# Reading an Interface Through Its Swaps: A Binder for a Chromo Domain-Containing Protein

The target is a chromo domain-containing protein from the Colletotrichum acutatum species complex, possibly only one domain of it.

Target sequence: MRHAAASADHQRIDVVQLIGHRVSRRDRSRIELCVLRPNHAKSWQPEREVQINAPDEWLAYTSSIEHRACLGEHQRDKWHILAVHSHWIVLAIKGRRKDRKVMFRVSWEGSPERTSITERSARLRSSAMVAEYWHHWGGRDTALLDADIREA

Starting binder: MTPTKPRSEYTPGELFRALAEADAVIAEMFEAVKTEEELAEVYAEIQRRYAPLYEPGELRSAARRTLHRLRR

Folding the sequences together gives this model.
């Protein structure tokens, strides 16, 4: 049986290529990409959607163009989490103290790379996304009992 | 689809592309799981095929999220 997204996928328009980029009119820290379709139709789409739904075309465009240069100087440093992929615990011994922090592996709008950030940093960027991640694990406490532990 | 070289030999773009493709297949495989026994079998297969592309824990996190869906 087809998964629930089959109807939505059936209505998707294939992307031939990306032909432009601009600062989002809704959020000056985000980018929209101009999508060219097989019927020669053009439309502006949020980068998040293009990066998720047309990753090959997104990579081709962004590999040859520094598209984030269109953002204002102060907006370029504002990175939005695309997804939270995993978590672990880092233990550090500082004198007689044991410091614990929770780390996330995340992906970012506008970048092909995944990086590691603290839970605190992730919450400052999107408390909703962190809450959703823990919810899918069955709660933060459950997830942390199951977490890998690494030393600093 | 199956990794053809050590992860360290991938450029960031090559890895992005491989991960995008692998993530899609993995999501379909997990969505089809109906029982915890099936989950164990699917997870073992995914680990066998894709573990070299992922950081430790990434695939396990996806499997655990599927487990919670099954137990709802």
């Amino acid at each position: 049986m087809r998964h629930a997204a089959a109807s939505a996928d059936h209505q998707r328009i294939d992307v031939v290529q990306l032909i432009g980029h601009r600062v989002s009119r809704r959020d000056r820290s985000r980018i929209e990409l101009c999508v060219l379709r097989p019927n020669h139709a053009k439309s502006w789409q949020p980068e998040r959607e293009v990066q998720i739904n047309a990753p090959d075309e997104w990579l081709a465009y962004t590999s040859s163009i520094e598209h984030r240069a269109c953002l204002g100087e102060h907006q370029r440093d504002k990175w939005h989490i695309l997804a939270v992929h995993s978590h672990w615990i880092v233990l550090a011994i500082k004198g007689r103290r044991k410091d614990r922090k929770v780390m996330f592996r995340v992906s970012w709008e506008g970048s092909p790379e995944r990086t590691s950030i603290t839970e605190r940093s992730a919450r400052l960027r999107s408390s909703a996304m962190v809450a959703e991640y823990w919810h899918h694990w069955g709660g933060r406490d459950t997830a942390l009992l199951d977490a890998d532990i690494r030393e600093a | 689809m199956t990794p053809t070289k050590p992860r360290s030999e991938y450029t960031p773009g090559e890895l992005f592309r491989a991960l995008a493709e692998a993530d899609a297949v993995i999501a379909e495989m997990f969505e089809a799981v109906k029982t915890e026994e099936e989950l164990a079998e699917v997870y073992a297969e995914i680990q066998r095929r894709y573990a070299p592309l992922y950081e430790p824990g990434e695939l396990r996190s996806a499997a655990r999220r599927t487990l919670h869906r099954l137990r709802r």

Every structure and outcome here is computed, not measured, so real binding could turn out differently.

## Helix 1, helix 3 and the loop before it

What happens if the starting design, the best design so far, takes Arg7Tyr, Asp23Arg and Glu58Pro? Arg7, in a loop, sits near the target's Arg105, like charge beside like. Asp23, on helix 1, forms a salt bridge with the target's Arg114. Glu58, on helix 3, pairs with that same arginine and packs against His85 and Ser86.

Prediction: the variant is a far poorer predicted binder, and the best design so far stands. The model finds no pose it trusts, so new contacts can't be read. One likely reason is that Arg23 puts positive charge where Arg114 had a negative partner.

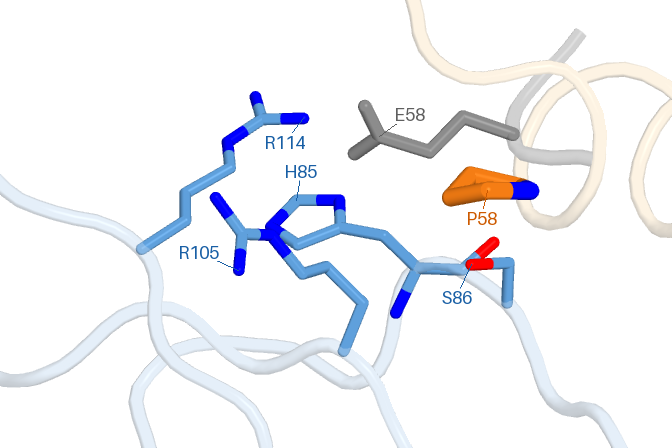
Close-up of Glu58Pro laid onto the earlier design's pose, with the old side chain gray, the new one orange, and the target's His85, Ser86, Arg105 and Arg114 blue. Throughout, dashed lines are the polar contacts of just the one model drawn; only those that persist from model to model count as bonds in the text.

Does helix 3 accept new polar groups? From the same design, this variant combines Arg60His, Ser61Asp and Arg65Gln with Glu31Lys on helix 1. Arg60 forms salt bridges with the target's Asp146 and Asp148, Ser61 hydrogen-bonds to Tyr133 and packs on Ser86 and Trp137, and Arg65 packs on His136. Glu31 has no steady contact.

Prediction: it strongly underperforms in silico, and nothing is carried forward. Again the model offers no dependable pose. Histidine is less reliably charged than arginine, which may weaken the pull on the two target acids.

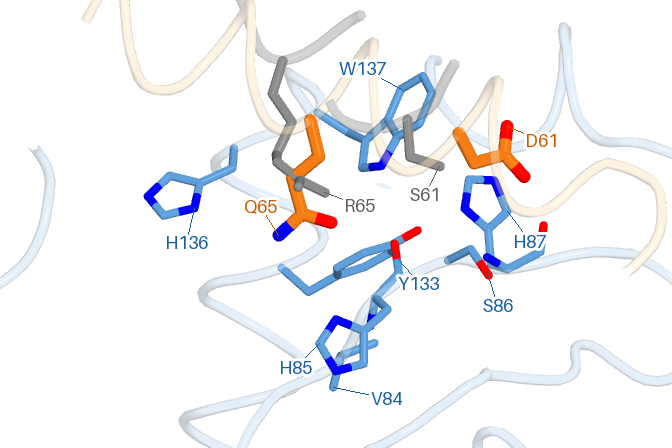
Close-up of Ser61Asp and Arg65Gln, with the target's Val84, His85, Ser86, His87, Tyr133, His136 and Trp137.

How much does one added hydroxyl matter? Phe16Tyr changes a helix 1 ring that packs on the target's Pro55, Trp58, Leu59 and Pro112. It comes with Arg64Lys on helix 3, where Arg64 packs on Trp137 and forms a salt bridge with Asp146, and with Thr2Ser and Pro3Ala, at loop positions without steady contacts.

Prediction: the variant is expected to reduce affinity greatly, so the best design so far is unchanged. No interface emerges clearly enough to compare. Tyrosine's polar hydroxyl may suit this largely greasy pocket badly, though the swaps were made together.

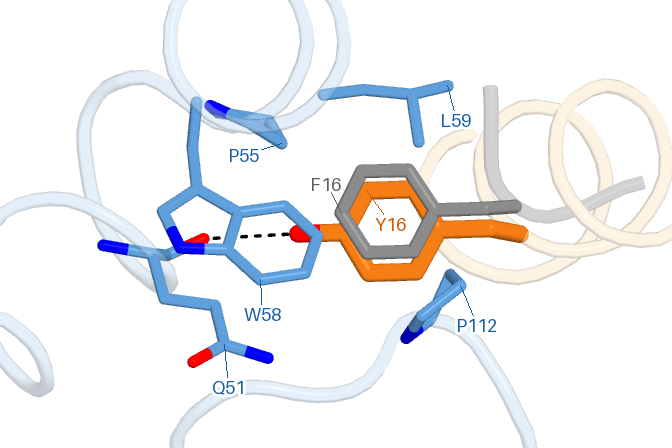
Close-up of Phe16Tyr, with the target's Gln51, Pro55, Trp58, Leu59 and Pro112.

Can the acids facing the target's arginines be replaced? Glu55Tyr removes a loop residue that packs on Arg105 and forms a salt bridge with it; Glu58Arg reverses the charge that meets Arg114. Pro12Ile alters a helix 1 residue packed on Glu113, and Arg64Lys returns.

Prediction: this is a much poorer predicted binder, and the earlier design is kept. The modelled pose is too uncertain to interpret. Arg58 would probably repel Arg114, but the result can't be pinned on that swap alone.

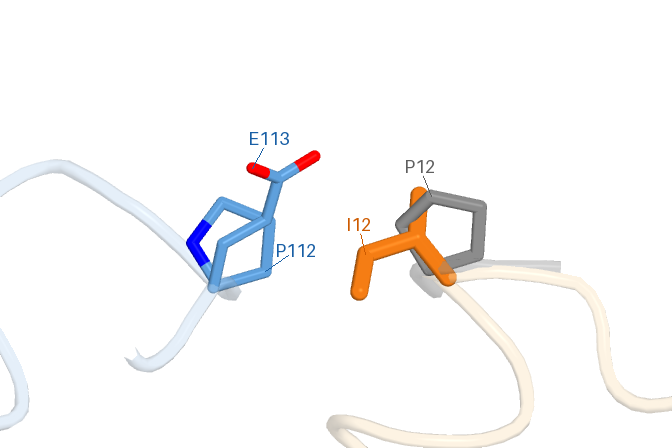
Close-up of Pro12Ile laid onto the earlier design's pose, with the target's Pro112 and Glu113.

Is there room for a large ring on helix 1? Ala20Phe enlarges a small residue that packs on the target's Pro55. Alongside it, Arg64Ser shortens the partner of Asp146, Tyr54Glu changes a loop residue with only slight contact to Arg114, and Glu31Gln falls where nothing steady is touched.

Prediction: the variant underperforms in silico by a wide margin, and all four swaps are dropped. No reliable placement remains. Phenylalanine is far bulkier than alanine and may crowd the site beside Pro55.

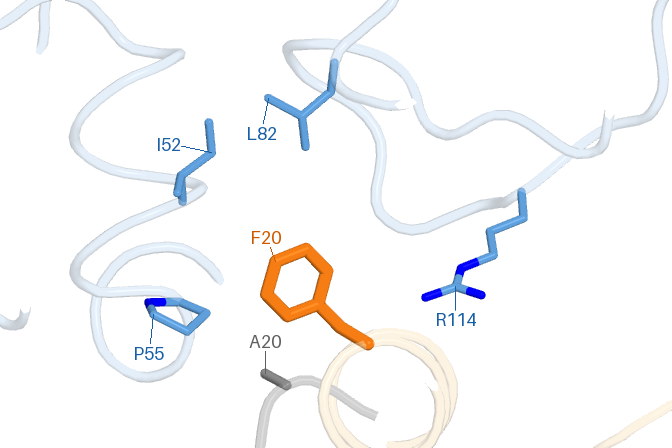
Close-up of Ala20Phe, with the target's Ile52, Pro55, Leu82 and Arg114.

## The face of helix 1

What does Arg17 contribute by itself? Here Arg17His is the only swap, replacing a helix 1 side chain that forms a salt bridge with the target's Asp56.

Prediction: affinity is expected to fall sharply, and Arg17 stays. This drop belongs to a single swap, but without a trusted pose the contacts can't explain it. A rigid ring may simply fit less well here than a flexible chain.

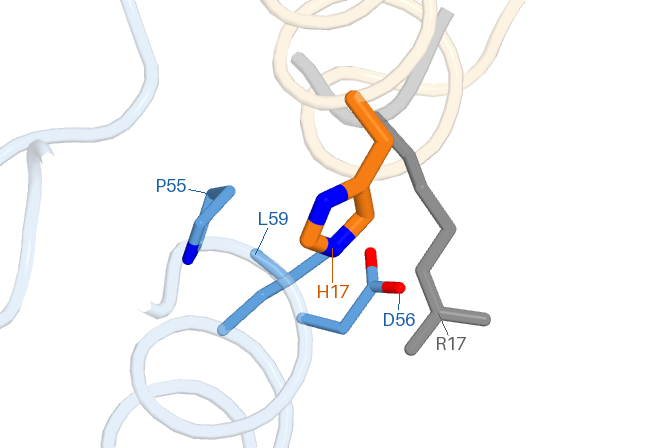
Close-up of Arg17His laid onto the earlier design's pose, with the target's Pro55, Asp56 and Leu59.

What if Phe16Tyr has different company? It now joins Glu31Arg, still away from steady contacts, Ser61Asn, at the residue bonded to Tyr133, and Arg65Glu, at the residue packed on His136.

Prediction: the variant is a far poorer predicted binder, leaving the best design so far in place. Once more, no interface can be read. Tyrosine's added polarity is a plausible contributor, as is the reversed charge at position 65.

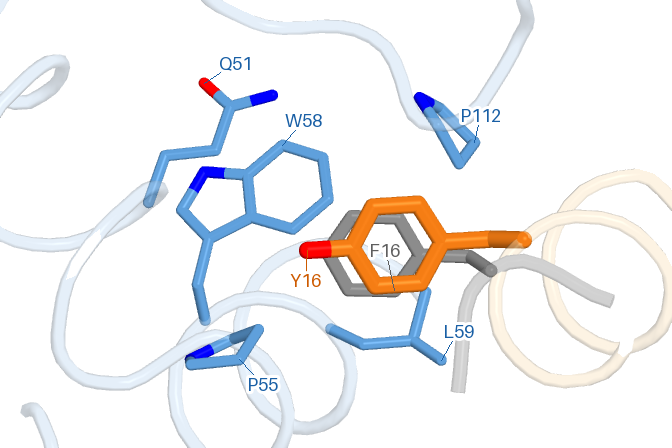
Close-up of Phe16Tyr, with the target's Gln51, Pro55, Trp58, Leu59 and Pro112.

And if its companions are milder? Phe16Tyr is paired with Arg65Lys, which keeps the positive charge near the target's His136, and Glu28Leu, at a helix 1 position without steady contact.

Prediction: it too underperforms heavily in silico, and none of it is kept. The pose is again unresolved. The tyrosine hydroxyl remains a suspect, but Phe16Tyr has not been tried alone.

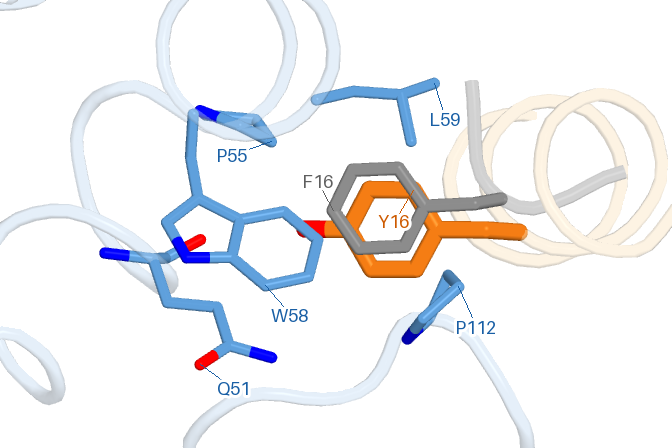
Close-up of Phe16Tyr in this variant, with the target's Gln51, Pro55, Trp58, Leu59 and Pro112.

Could helix 1 carry acids instead? Arg17Glu reverses the charge opposite the target's Asp56, and Ala20Glu puts a charge where alanine packed on Pro55. Ser61Ala removes the hydroxyl bonded to Tyr133, while Glu31Gln touches nothing steady.

Prediction: a large loss of affinity is expected, and the starting design is still the one to build on. The model can't place the binder dependably. Glu17 facing Asp56 would set negative against negative, a likely though unisolated problem.

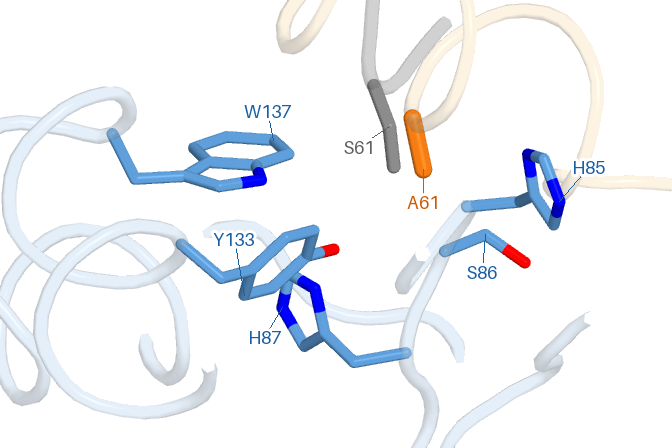
Close-up of Ser61Ala laid onto the earlier design's pose, with the target's His85, Ser86, His87, Tyr133 and Trp137.

## Helix 3 and its supports

What if most swaps lie off the interface? Glu41Ala, Ala51Gly and Pro52Leu are on helix 2, without steady target contacts. Ser61Thr is the exception: Ser61 packs on the target's Ser86 and Trp137 and hydrogen-bonds to Tyr133.

Prediction: the variant outperforms the best design so far in silico, and all four swaps are carried forward. The pose shifts. Thr61's side chain now bonds to the backbone of His87 and packs on Trp137, while Glu58 trades its Arg114 salt bridge for a hydrogen bond to Ser86. Threonine's extra methyl may help against Trp137, but the helix 2 swaps could matter too.

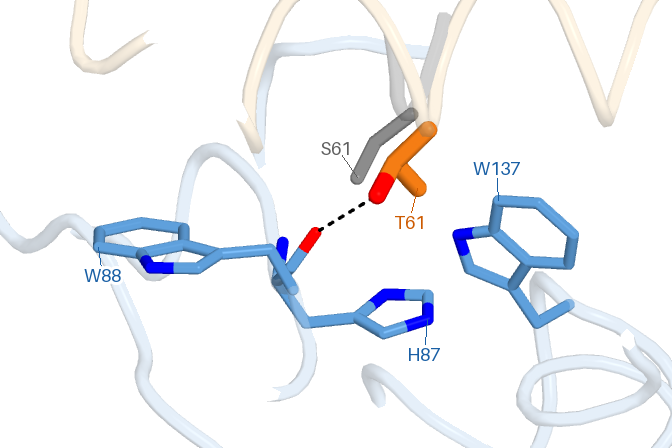
Close-up of Ser61Thr, with the old binder laid onto the new pose and the target's His87, Trp88 and Trp137.

Does more aromatic surface help? On this new base, His68Phe changes a helix 3 residue that currently has no steady contact. On helix 1, Pro12Gly replaces the residue packed on the target's Glu113, and Gly13His enlarges one lying close to Leu59.

Prediction: this is a poorer predicted binder, so the base is unchanged. Phe68 does pack on His135, His136 and Gly138, and His13 on Leu59 and Ser63. But Gly12 loses Glu113, and Glu58 loses its bond to Ser86 and its packing on Arg105. The added ring contacts perhaps don't repay those losses.

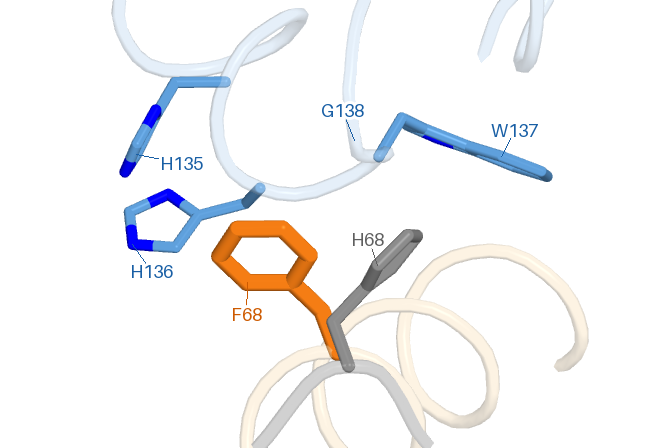
Close-up of His68Phe, with the old binder laid onto the new pose and the target's His135, His136, Trp137 and Gly138.

Can Glu58 shrink while its neighbors change? Glu58Ser replaces the residue bonded to the target's Ser86 and packed on Arg105. Arg65Tyr removes a side chain that bonds to the backbone of His136 and packs on Trp137. Tyr54Arg is in the loop, now without steady contact.

Prediction: the variant is expected to reduce affinity greatly, and the best design so far holds. No trustworthy interface forms. Ser58 gives up a negative charge near Arg105, which may be part of the cost.

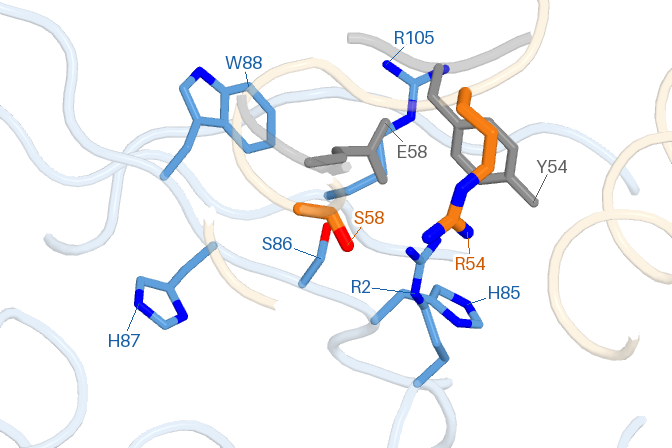
Close-up of Glu58Ser and Tyr54Arg laid onto the earlier design's pose, with the target's Arg2, His85, Ser86, His87, Trp88 and Arg105.

## Helix 1 and helix 3 together

Can a residue that touches nothing matter? Glu21Ala is a lone swap on helix 1, at a position with no steady target contact.

Prediction: it is a better predicted binder, and Ala21 is carried forward. Ala21 touches nothing either. The pose shifts, and Thr61 and Arg64 even lose bonds to the backbones of the target's His87 and Leu145. The contacts don't explain the gain.

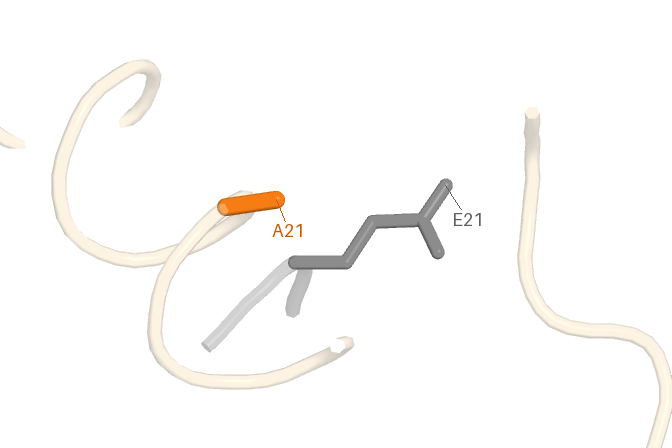
Close-up of Glu21Ala, with no target residue near enough to be drawn.

What if three charged residues change at once? Arg17Trp replaces the partner of the target's Asp56, which also packs on Leu59. Asp23Asn neutralizes the partner of Arg114, and Arg64Tyr replaces a side chain that bonds to the backbone of Asp146 and packs on it.

Prediction: the variant falls far short in silico, and the base keeps its charges. Its pose can't be relied on. Asn23 can no longer offer Arg114 a negative charge, one probable weakness among three swaps.

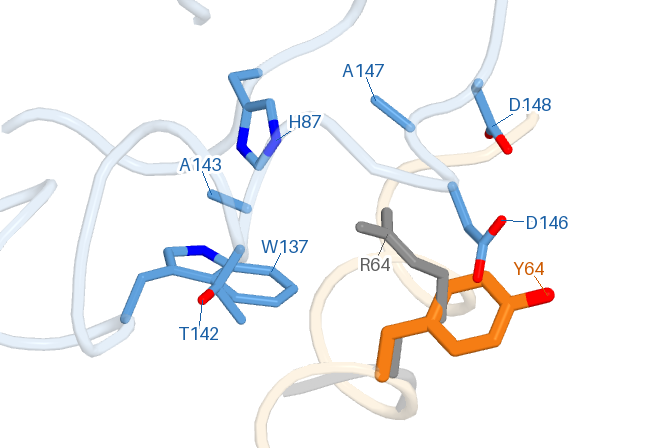
Close-up of Arg64Tyr laid onto the earlier design's pose, with the target's His87, Trp137, Thr142, Ala143, Asp146, Ala147 and Asp148.

And if neutral side chains spread further? Asp23Asn returns with Arg64Asn, again at the contacts to Arg114 and Asp146. Glu58Leu replaces a residue packed on the target's Ser86, and Pro56Leu a loop residue whose backbone bonds to Arg150.

Prediction: it is a much poorer predicted binder, and none of the swaps is adopted. The model gives no usable contacts. Leu58 would set a greasy chain against polar Ser86, a possible mismatch.

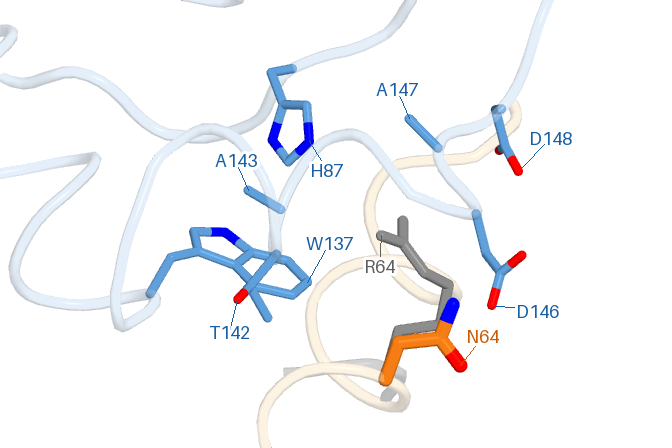
Close-up of Arg64Asn laid onto the earlier design's pose, with the target's His87, Trp137, Thr142, Ala143, Asp146, Ala147 and Asp148.

Can shorter and longer polar chains work together? Arg17Ser shortens the partner of the target's Asp56, which also packs on Leu59. Thr61Gln lengthens a residue with only light contact to His87, Trp137 and Asp148. Arg64Lys keeps the positive charge at Asp146.

Prediction: the variant is expected to enhance affinity, and all three swaps are kept. Ser17 hydrogen-bonds to Asp56. Gln61 packs on Ser86, His87 and Trp137 and bonds to His87 through both its backbone and its side chain. Lys64 retains Arg64's contacts, while Pro56 loses its bond to Arg150. Glutamine's longer polar chain may explain the richer contacts, but no single swap earns the credit.

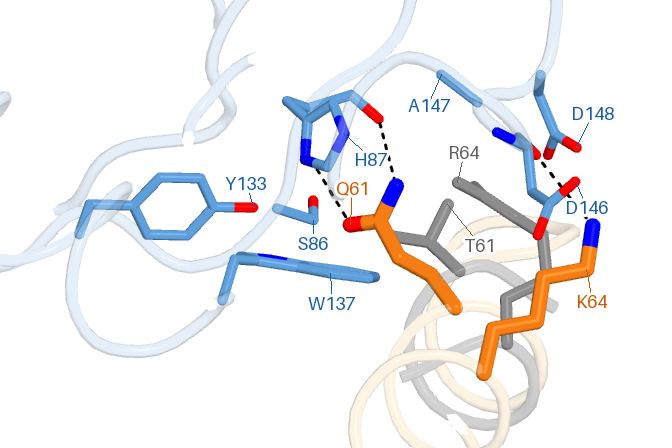
Close-up of Thr61Gln and Arg64Lys, with the target's Ser86, His87, Tyr133, Trp137, Asp146, Ala147 and Asp148.

This is the overall best design, a far better predicted binder than the start. It carries Arg17Ser, Glu21Ala, Glu41Ala, Ala51Gly, Pro52Leu, Ser61Gln and Arg64Lys.

Final binder: MTPTKPRSEYTPGELFSALAAADAVIAEMFEAVKTEEELAAVYAEIQRRYGLLYEPGELRQAAKRTLHRLRR

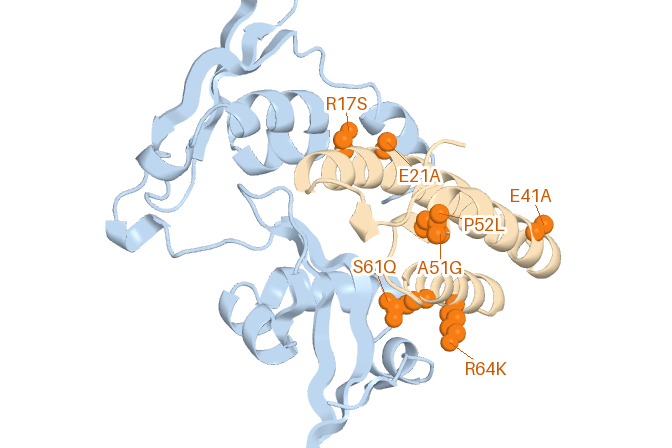
The whole final complex, with the target pale blue, the binder pale orange, and side chains that differ from the start shown as orange spheres.

## What this target wants from a binder

The predictions favor a greasy ring at position 16, against the target's Pro55, Trp58, Leu59 and Pro112; every variant with tyrosine there does much worse, though never as a lone swap. Beside it, they favor a small residue at 20 and a small polar one at 17, near Asp56. Histidine at 17 fails by itself in the model; serine's success comes in company.

Acids suit positions 23, 55 and 58, near Arg114, Arg105 and Ser86. Positive charge suits 60 and 64, near Asp148 and Asp146. Lysine at 64 appears in both poor and good variants, so its partners matter. At 61, glutamine offers the reach and polarity to engage His87 and Trp137. Arginine at 65 is best kept, since no variant that changes it improves, though none isolates it.

What to avoid is reversed charge opposite a charged partner, bulk at 20, and added aromatic surface that costs existing contacts. Positions away from the interface also deserve a test: Glu21Ala improves the prediction alone, for reasons the contacts don't show.